# Reading a minibinder interface, one mutation at a time

A phenylalanine sits on a helical stretch of the target, a DUF3575 domain-containing protein, within a site made mostly of strands and loops. Several side chains from the third helix of an 86-residue minibinder gather around it.

Target sequence: MKKLILSLAFVAFAFTMSAQSNVIKTNPLGLAFGNFNATYERVLGTSSSLLIRGQYMYKLLGVDVSLAGAGLGYRYYFTHAKKPVPGGFYINPQVAFSFGKVNDDTEGNYSASTVGFGAELGYQWVWESGFVLDLGIGPMYTIANGGDSESNIDGIMPSATLAIGYAF

Starting binder sequence: GDEKAREIMRRIKENHLEEMEKGRFNSEFWFSLQRDLLELIDYAYADASPAEVLRRKQEILYYLSSPDFGDKYVVWQRLRRVLREV

Computed backbone of the complex, before any changes:
Amino acid sequence: MKKLILSLAFVAFAFTMSAQSNVIKTNPLGLAFGNFNATYERVLGTSSSLLIRGQYMYKLLGVDVSLAGAGLGYRYYFTHAKKPVPGGFYINPQVAFSFGKVNDDTEGNYSASTVGFGAELGYQWVWESGFVLDLGIGPMYTIANGGDSESNIDGIMPSATLAIGYAF
Amino acid sequence: GDEKAREIMRRIKENHLEEMEKGRFNSEFWFSLQRDLLELIDYAYADASPAEVLRRKQEILYYLSSPDFGDKYVVWQRLRRVLREV
């Protein structure tokens, strides 16, 4: 009886010690440059989290576009023994896809779709106030298709994370 | 100015167009493109304010920060078309 109560109290205490198990983030450069974007991160346990990303790009370097994208990521925080998740140094395998239409005065209108898989290494700062800063970089293998025969391409590109947000 | 910008475009063509036509790319291509576009901004916006130059450079750096390839695919298509005519 007492052992069960103590175990439940320890579990409840562990949950209170890991407050801020949710993060909502955005890349503010995206907002400035025609990409509405958001990422939700949910802590899954003592060392890891799940990330879900969405974006909609309506402008790219002066070209009108309509590109919707989504991504799914998993984070493992190497620093979980010393810092509460979701703070610290992480590895973040991820998949991403996008689909949309490009309006190009020179080449006309065409559709595009992509799928990619990659991983980033990064560091997330989580302040007691709830403010979050997230920086990461890594490779991503991507396959892209367009609406014509010249459009099938693939390769490895760099990917990066620059996000600010709020943990709660 | 304009002559330096054309020289940069010829360098990009010479270094990359053949591989772009094959439909394969690597991280070296994207870093090289970033470097060359940042250099081009200095010559293309030589008469602009420092704040405008900085904004254009930030836009280029943002383009390379996205984990999605959709926007890079659009740049790839446009760049390939332009380079064919250099």

Every structure and binding outcome here comes from computation, not measurement. Each round makes one mutation in the incumbent, the best binder so far. Target residues are identified as such, and all others belong to the binder.

## Round 1: p.Arg78Lys

Arg78, in helix 4, forms a salt bridge with target Asp104. Is the p.Arg78Lys variant predicted to be a stronger binder?

No, it is predicted to bind about as well, and the incumbent stays. Lysine makes the same salt bridge, suggesting that either positive side chain serves.

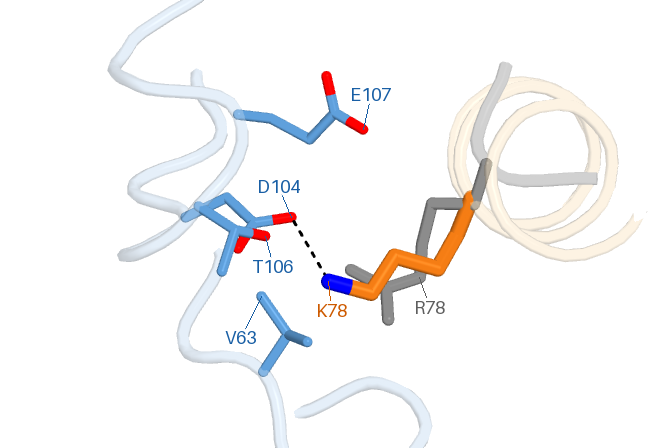
The p.Arg78Lys mutation, with the old side chain gray, the new one orange, and target Val63, Asp104, Thr106 and Glu107 blue. Throughout, dashed lines are the polar contacts of just the one model drawn; the text follows the consensus of the predictions, so the two can differ.

## Round 2: p.Ser27Val

Ser27, in helix 2, shares a backbone hydrogen bond with target Ile156. Is p.Ser27Val expected to bind at least as well as the incumbent?

Yes, it matches the incumbent in prediction, without replacing it. Valine keeps the bond and touches target Ile156 and Met157, but this extra packing apparently adds little.

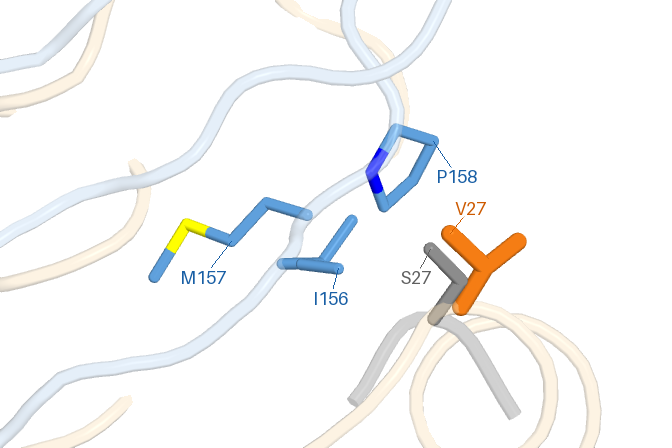
The p.Ser27Val mutation beside target Ile156, Met157 and Pro158.

## Round 3: p.Trp76Phe

Trp76, in helix 4, rests against target Ile153. Does p.Trp76Phe help or harm predicted binding?

It harms it greatly and is dropped. The variant cannot be placed reliably on the target, so its contacts are unknown. Perhaps the smaller ring covers too little of the isoleucine.

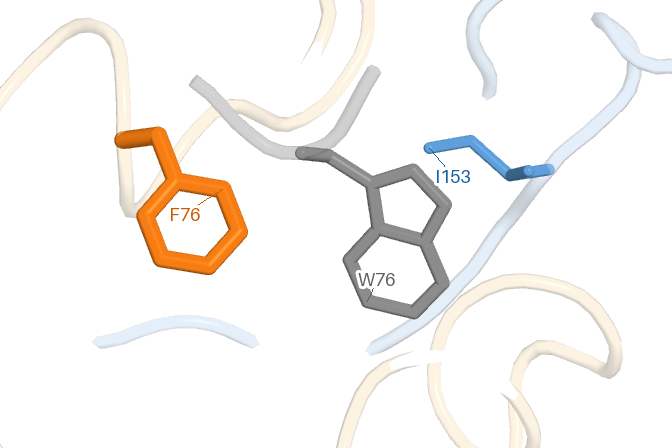
The p.Trp76Phe variant laid onto the incumbent's pose, with target Ile153.

## Round 4: p.Gln77His

Gln77, in helix 4, lies against target Tyr110. With p.Gln77His, is modelled binding tightened or loosened?

Seemingly neither, so glutamine stays. Histidine touches target Glu107 as well as Tyr110, and the two polar side chains appear to do much the same job.

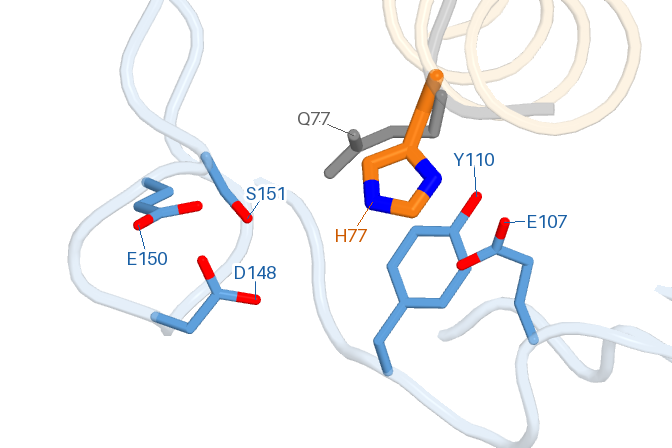
The p.Gln77His mutation near target Glu107, Tyr110 and Glu150.

## Round 5: p.Phe69Pro

Phe69, at the start of helix 4, contacts target Thr114, Thr142, Ala144 and Met157. What does p.Phe69Pro do to predicted affinity?

It raises it, and the variant becomes the incumbent. Proline settles against target Ala96, Phe97, Thr114 and Val115. New hydrogen bonds join the Pro67 backbone to target Arg53, the Gly70 backbone to target Thr114, and Asp71 to target Asn35, although Phe25 loses some packing. Proline often suits the first turn of a helix, and its compact, rigid ring may seat this segment closer to the target's strands.

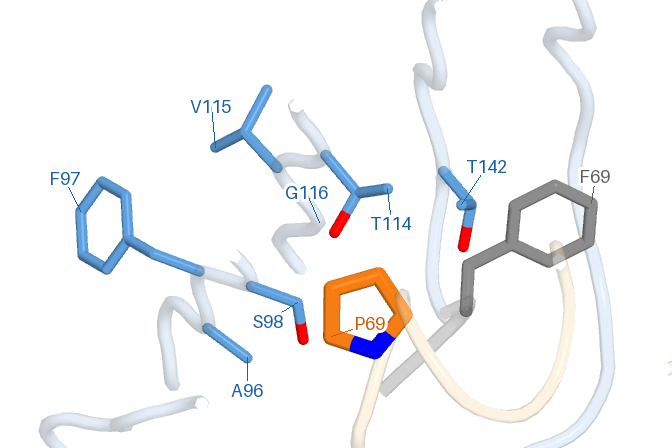
The p.Phe69Pro mutation among target Ala96, Phe97, Thr114, Val115 and Thr142.

## Round 6: p.Ser65Thr

Ser65, in helix 3, bonds backbone to backbone with target Ala160. Does p.Ser65Thr reach the incumbent's level of predicted binding?

Yes, it draws level, but is not carried forward. Threonine retains the hydrogen bond and adds contact with target Pro158. A bond between backbones probably depends little on which small side chain is attached.

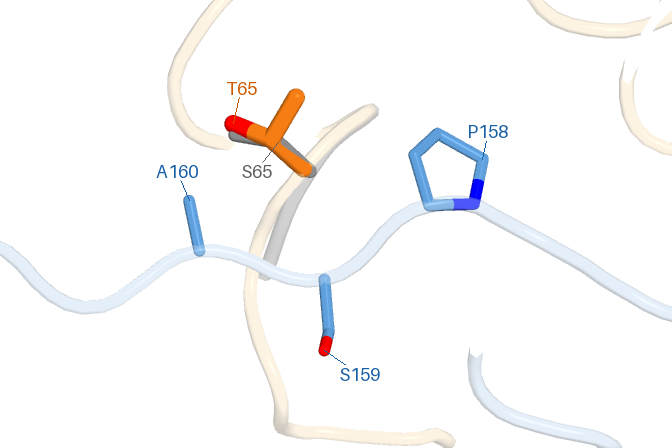
The p.Ser65Thr mutation beside target Pro158, Ser159 and Ala160.

## Round 7: p.Val75Met

Val75, in helix 4, touches target Leu60. Is p.Val75Met expected to make a stronger binder?

No, predicted binding is about the same, and the incumbent stands. Methionine touches target Leu61 instead, apparently an even exchange of one nonpolar contact for another.

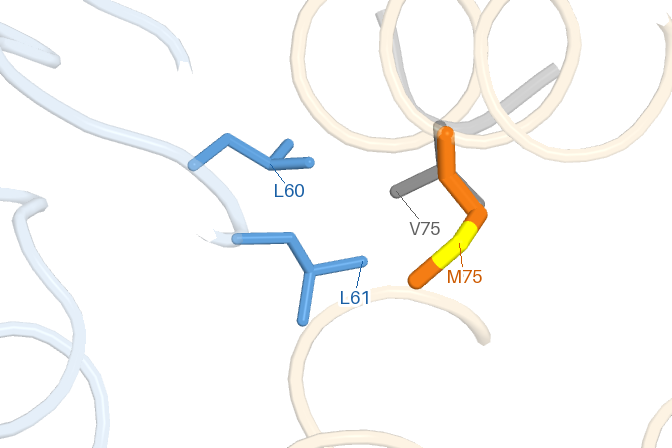
The p.Val75Met mutation with target Leu60 and Leu61.

## Round 8: p.Tyr62Lys

Tyr62, in helix 3, nestles among target Leu29, Gly30, Phe33 and Asn35, hydrogen bonding to the last. Does p.Tyr62Lys help or harm modelled binding?

It harms it severely, so tyrosine stays. No dependable bound arrangement emerges. A likely reason is that a flexible, charged chain substitutes poorly for a flat ring on this largely nonpolar patch.

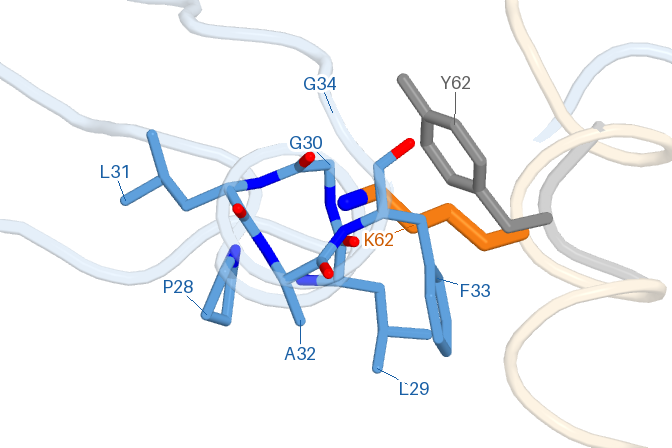
The p.Tyr62Lys variant laid onto the incumbent's pose, near target Leu29, Gly30 and Phe33.

## Round 9: p.Arg81Val

Arg81, in helix 4, lies against target Glu107 and forms a salt bridge with it. Does p.Arg81Val tighten or loosen predicted binding?

Neither, by the look of it, and the mutation is set aside. Valine still touches the glutamate but cannot pair with its charge. The salt bridge may be worth little, as is common where water competes for charged groups.

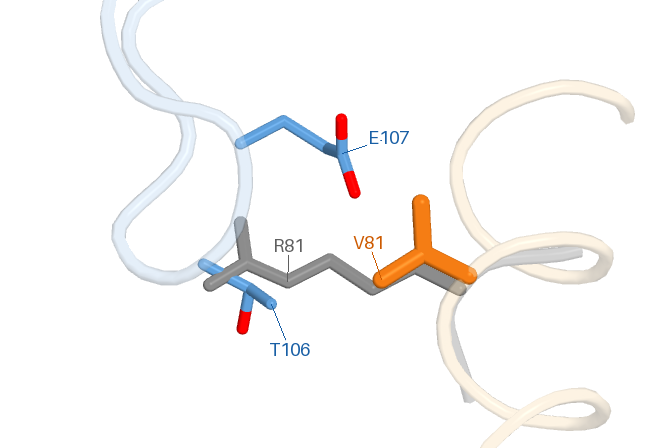
The p.Arg81Val mutation beside target Thr106 and Glu107.

## Round 10: p.Gly70Leu

The backbone of Gly70, in helix 4, hydrogen bonds to target Ser98 and Thr114. What does p.Gly70Leu do to computed affinity?

It lowers it, and glycine stays. Leucine contacts target Leu67, Ser98, Phe99, Ala112 and Thr114, but the hydrogen bonds disappear, as does the one from Pro67 to target Arg53. Pro69 also shifts its contacts. The added bulk probably props this segment away from the target.

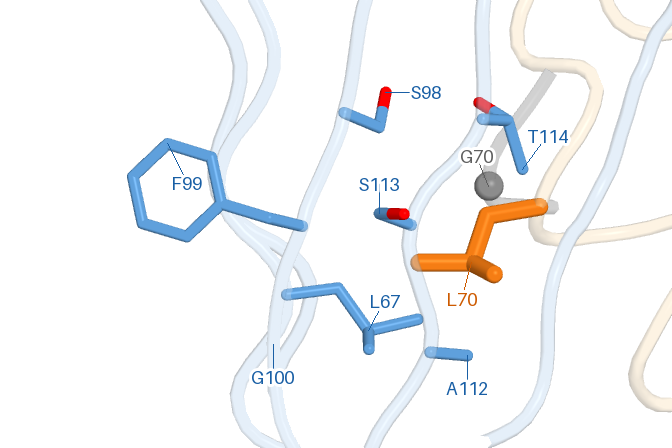
The p.Gly70Leu mutation among target Leu67, Ser98, Phe99, Ala112 and Thr114.

## Round 11: p.Ser27Met

Ser27 still offers its backbone hydrogen bond to target Ile156. Is the p.Ser27Met variant predicted to be a stronger binder?

Yes, stronger, and it becomes the incumbent. Methionine keeps the bond and lies along target Ile156, Met157 and Pro158. Elsewhere, Phe25 regains contact with target Gly155, while Pro67 loses its bond to target Arg53. Valine did not pack against target Pro158, so longer reach may explain the gain, though valine was tried in an earlier incumbent.

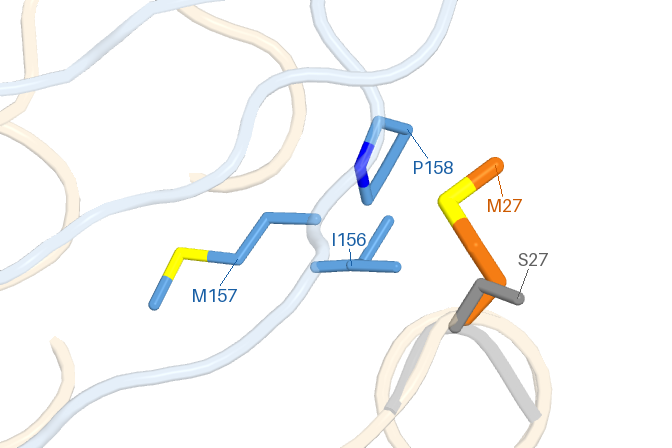
The p.Ser27Met mutation beside target Ile156, Met157 and Pro158.

## Round 12: p.Phe25Asp

Phe25, in a loop, contacts target Ile153, Asp154, Gly155 and Met157, and its backbone pairs with that of target Asp154 and Ile156. Does p.Phe25Asp clear the bar set by the incumbent's predicted binding?

No, it falls short and is dropped. Aspartate touches target Gly155 and Met157 and hydrogen bonds to the glycine's backbone, but the earlier pairing is gone. Losing the ring probably loosens the loop, and a negative charge near target Asp154 may add repulsion.

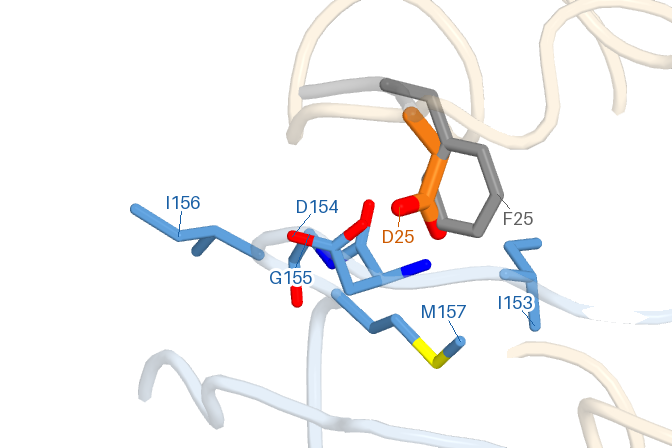
The p.Phe25Asp mutation along target Ile153 through Met157.

## Round 13: p.Tyr62Phe

Tyr62 contacts target Asn27, Leu29, Gly30, Phe33 and Asn35, with a hydrogen bond to the last. Does p.Tyr62Phe help or harm predicted binding?

Neither, really, and tyrosine remains. Phenylalanine gives up the hydrogen bond but preserves the packing. Taken with the lysine result, this suggests that the ring matters much more than the hydroxyl.

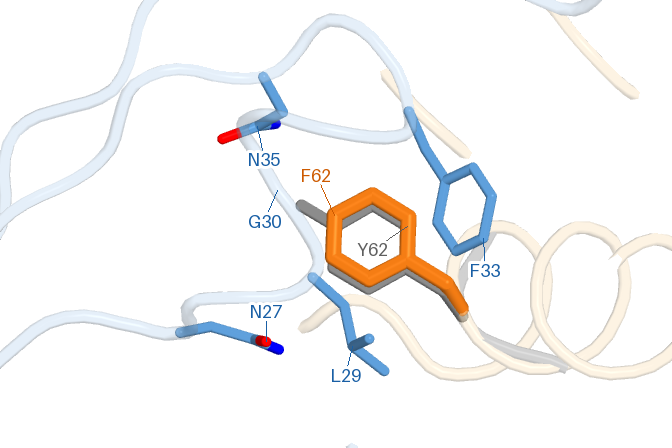
The p.Tyr62Phe mutation among target Asn27, Leu29, Gly30, Phe33 and Asn35.

## Round 14: p.Ser66Gln

Ser66, in the loop after helix 3, only grazes target Pro158 and Ser159. With p.Ser66Gln, is computed binding tightened or loosened?

Seemingly neither, so the incumbent holds. Glutamine also comes near target Asn35, Arg53, Gln55 and Ala160, but all its contacts are faint, presumably too faint to matter.

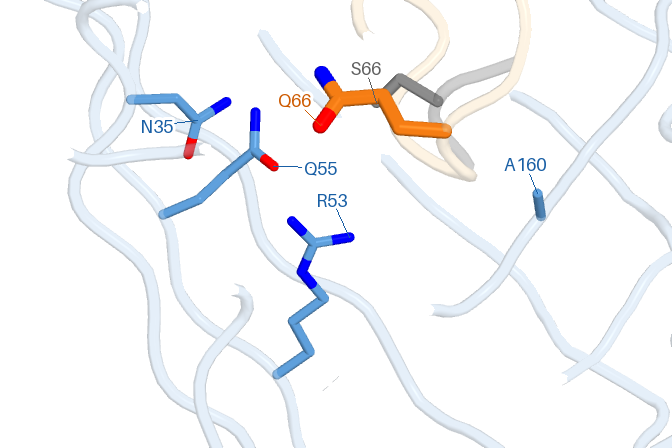
The p.Ser66Gln mutation near target Asn35, Arg53, Gln55 and Ala160.

## Round 15: p.Val75Phe

Val75 still leans on Leu60, in a loop of the target. What does p.Val75Phe do to predicted affinity?

It raises it, making this variant the incumbent. Phenylalanine meets target Leu61, while Met27 loses its backbone bond to target Ile156. Methionine at position 75 reached the same leucine without benefit in an earlier incumbent, so the advantage may lie in a broad, rigid ring covering it more effectively.

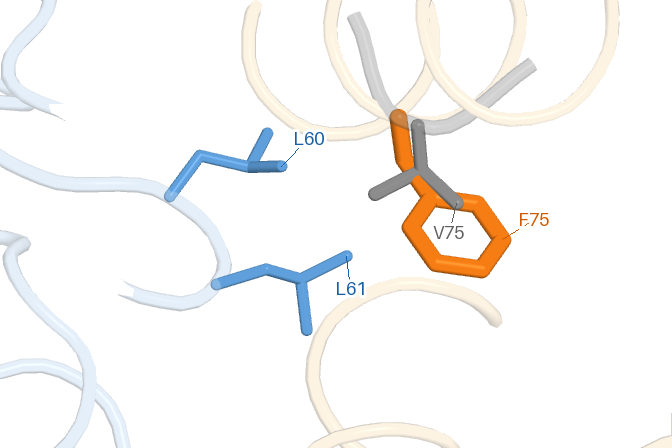
The p.Val75Phe mutation with target Leu60 and Leu61.

## Round 16: p.Leu64Met

Leu64, in helix 3, scarcely reaches target Pro158. Is p.Leu64Met expected to give a stronger binder?

Yes, it is predicted to bind more strongly and takes over as incumbent. Methionine makes only the same glancing contact, which does not explain the gain. The effect may be indirect: Met27 recovers its backbone bond to target Ile156 and Tyr63 gains contact with target Phe33, though Phe25 loses some packing and Arg81 its salt bridge.

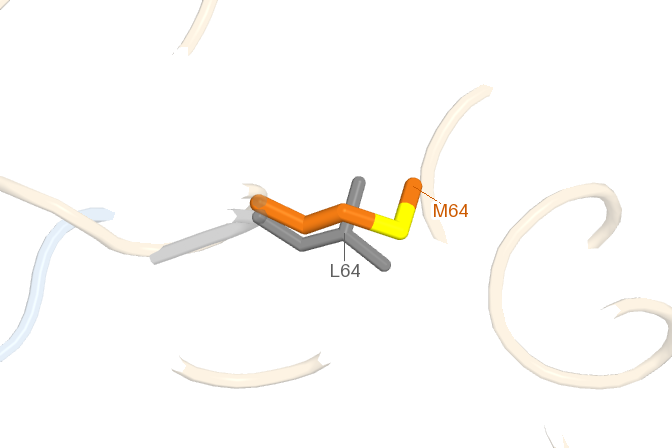
The p.Leu64Met mutation, with no target residue close enough to be drawn.

## Round 17: p.Gly23Met

Gly23, in a loop, shares a backbone hydrogen bond with target Asp154. Is p.Gly23Met predicted to bind at least as well as the incumbent?

No, it falls short, and glycine stays. Methionine lies against target Glu150, Ser151, Asn152 and Ile153, but the backbone bond is lost. Glycine's flexibility may permit the loop shape that this bond requires.

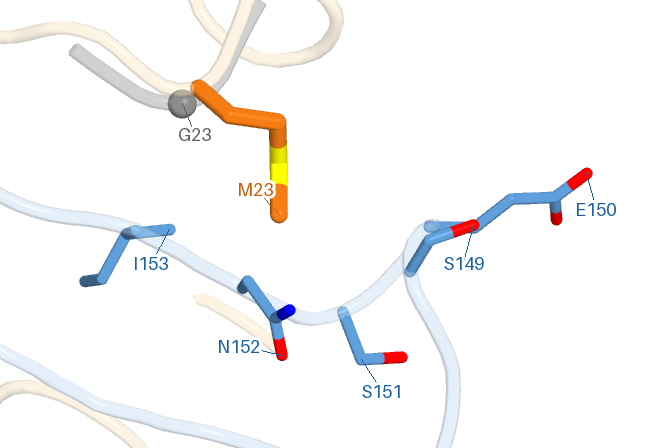
The p.Gly23Met mutation beside target Ser149 through Ile153.

## What does this target want from a binder?

The best design overall carries p.Phe69Pro, p.Ser27Met, p.Val75Phe and p.Leu64Met. It is predicted to bind far better than the start, and its interface is modelled with confidence.

Final binder sequence: GDEKAREIMRRIKENHLEEMEKGRFNMEFWFSLQRDLLELIDYAYADASPAEVLRRKQEILYYMSSPDPGDKYVFWQRLRRVLREV

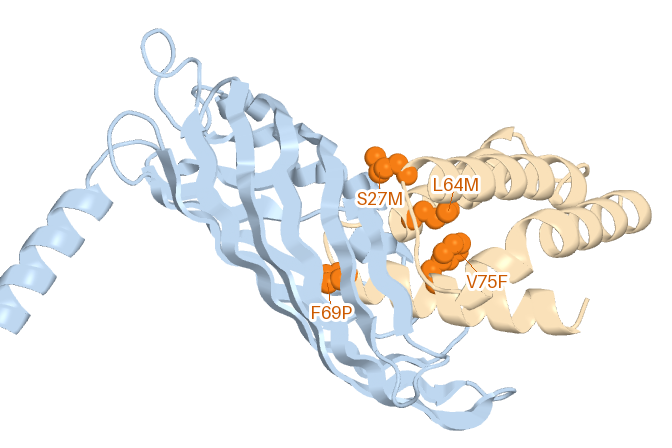
The whole final complex, with the target pale blue, the binder pale orange, and side chains that differ from the start as orange spheres.

The predictions favor large side chains on the target's nonpolar patches. Position 62 takes an aromatic ring, tyrosine or phenylalanine, against target Leu29, Gly30 and Phe33. Trp76 and Phe25 cover target Ile153, Met27 stretches from target Ile156 to Pro158, and Phe75 meets target Leu60 and Leu61. Methionine is also favored at position 64, for unclear reasons.

Where the binder's backbone approaches the target, the predictions favor compact residues: Pro69 and Gly70 near target Thr114, and Gly23 beside target Asp154. Positions 65, 66, 77, 78 and 81 tolerate the substitutions tried without gaining from them.

The changes to avoid, by these predictions, are a charged side chain in place of the ring at 25 or 62, a smaller ring at 76, and bulk at 23 or 70, where extra packing comes at the cost of backbone hydrogen bonds.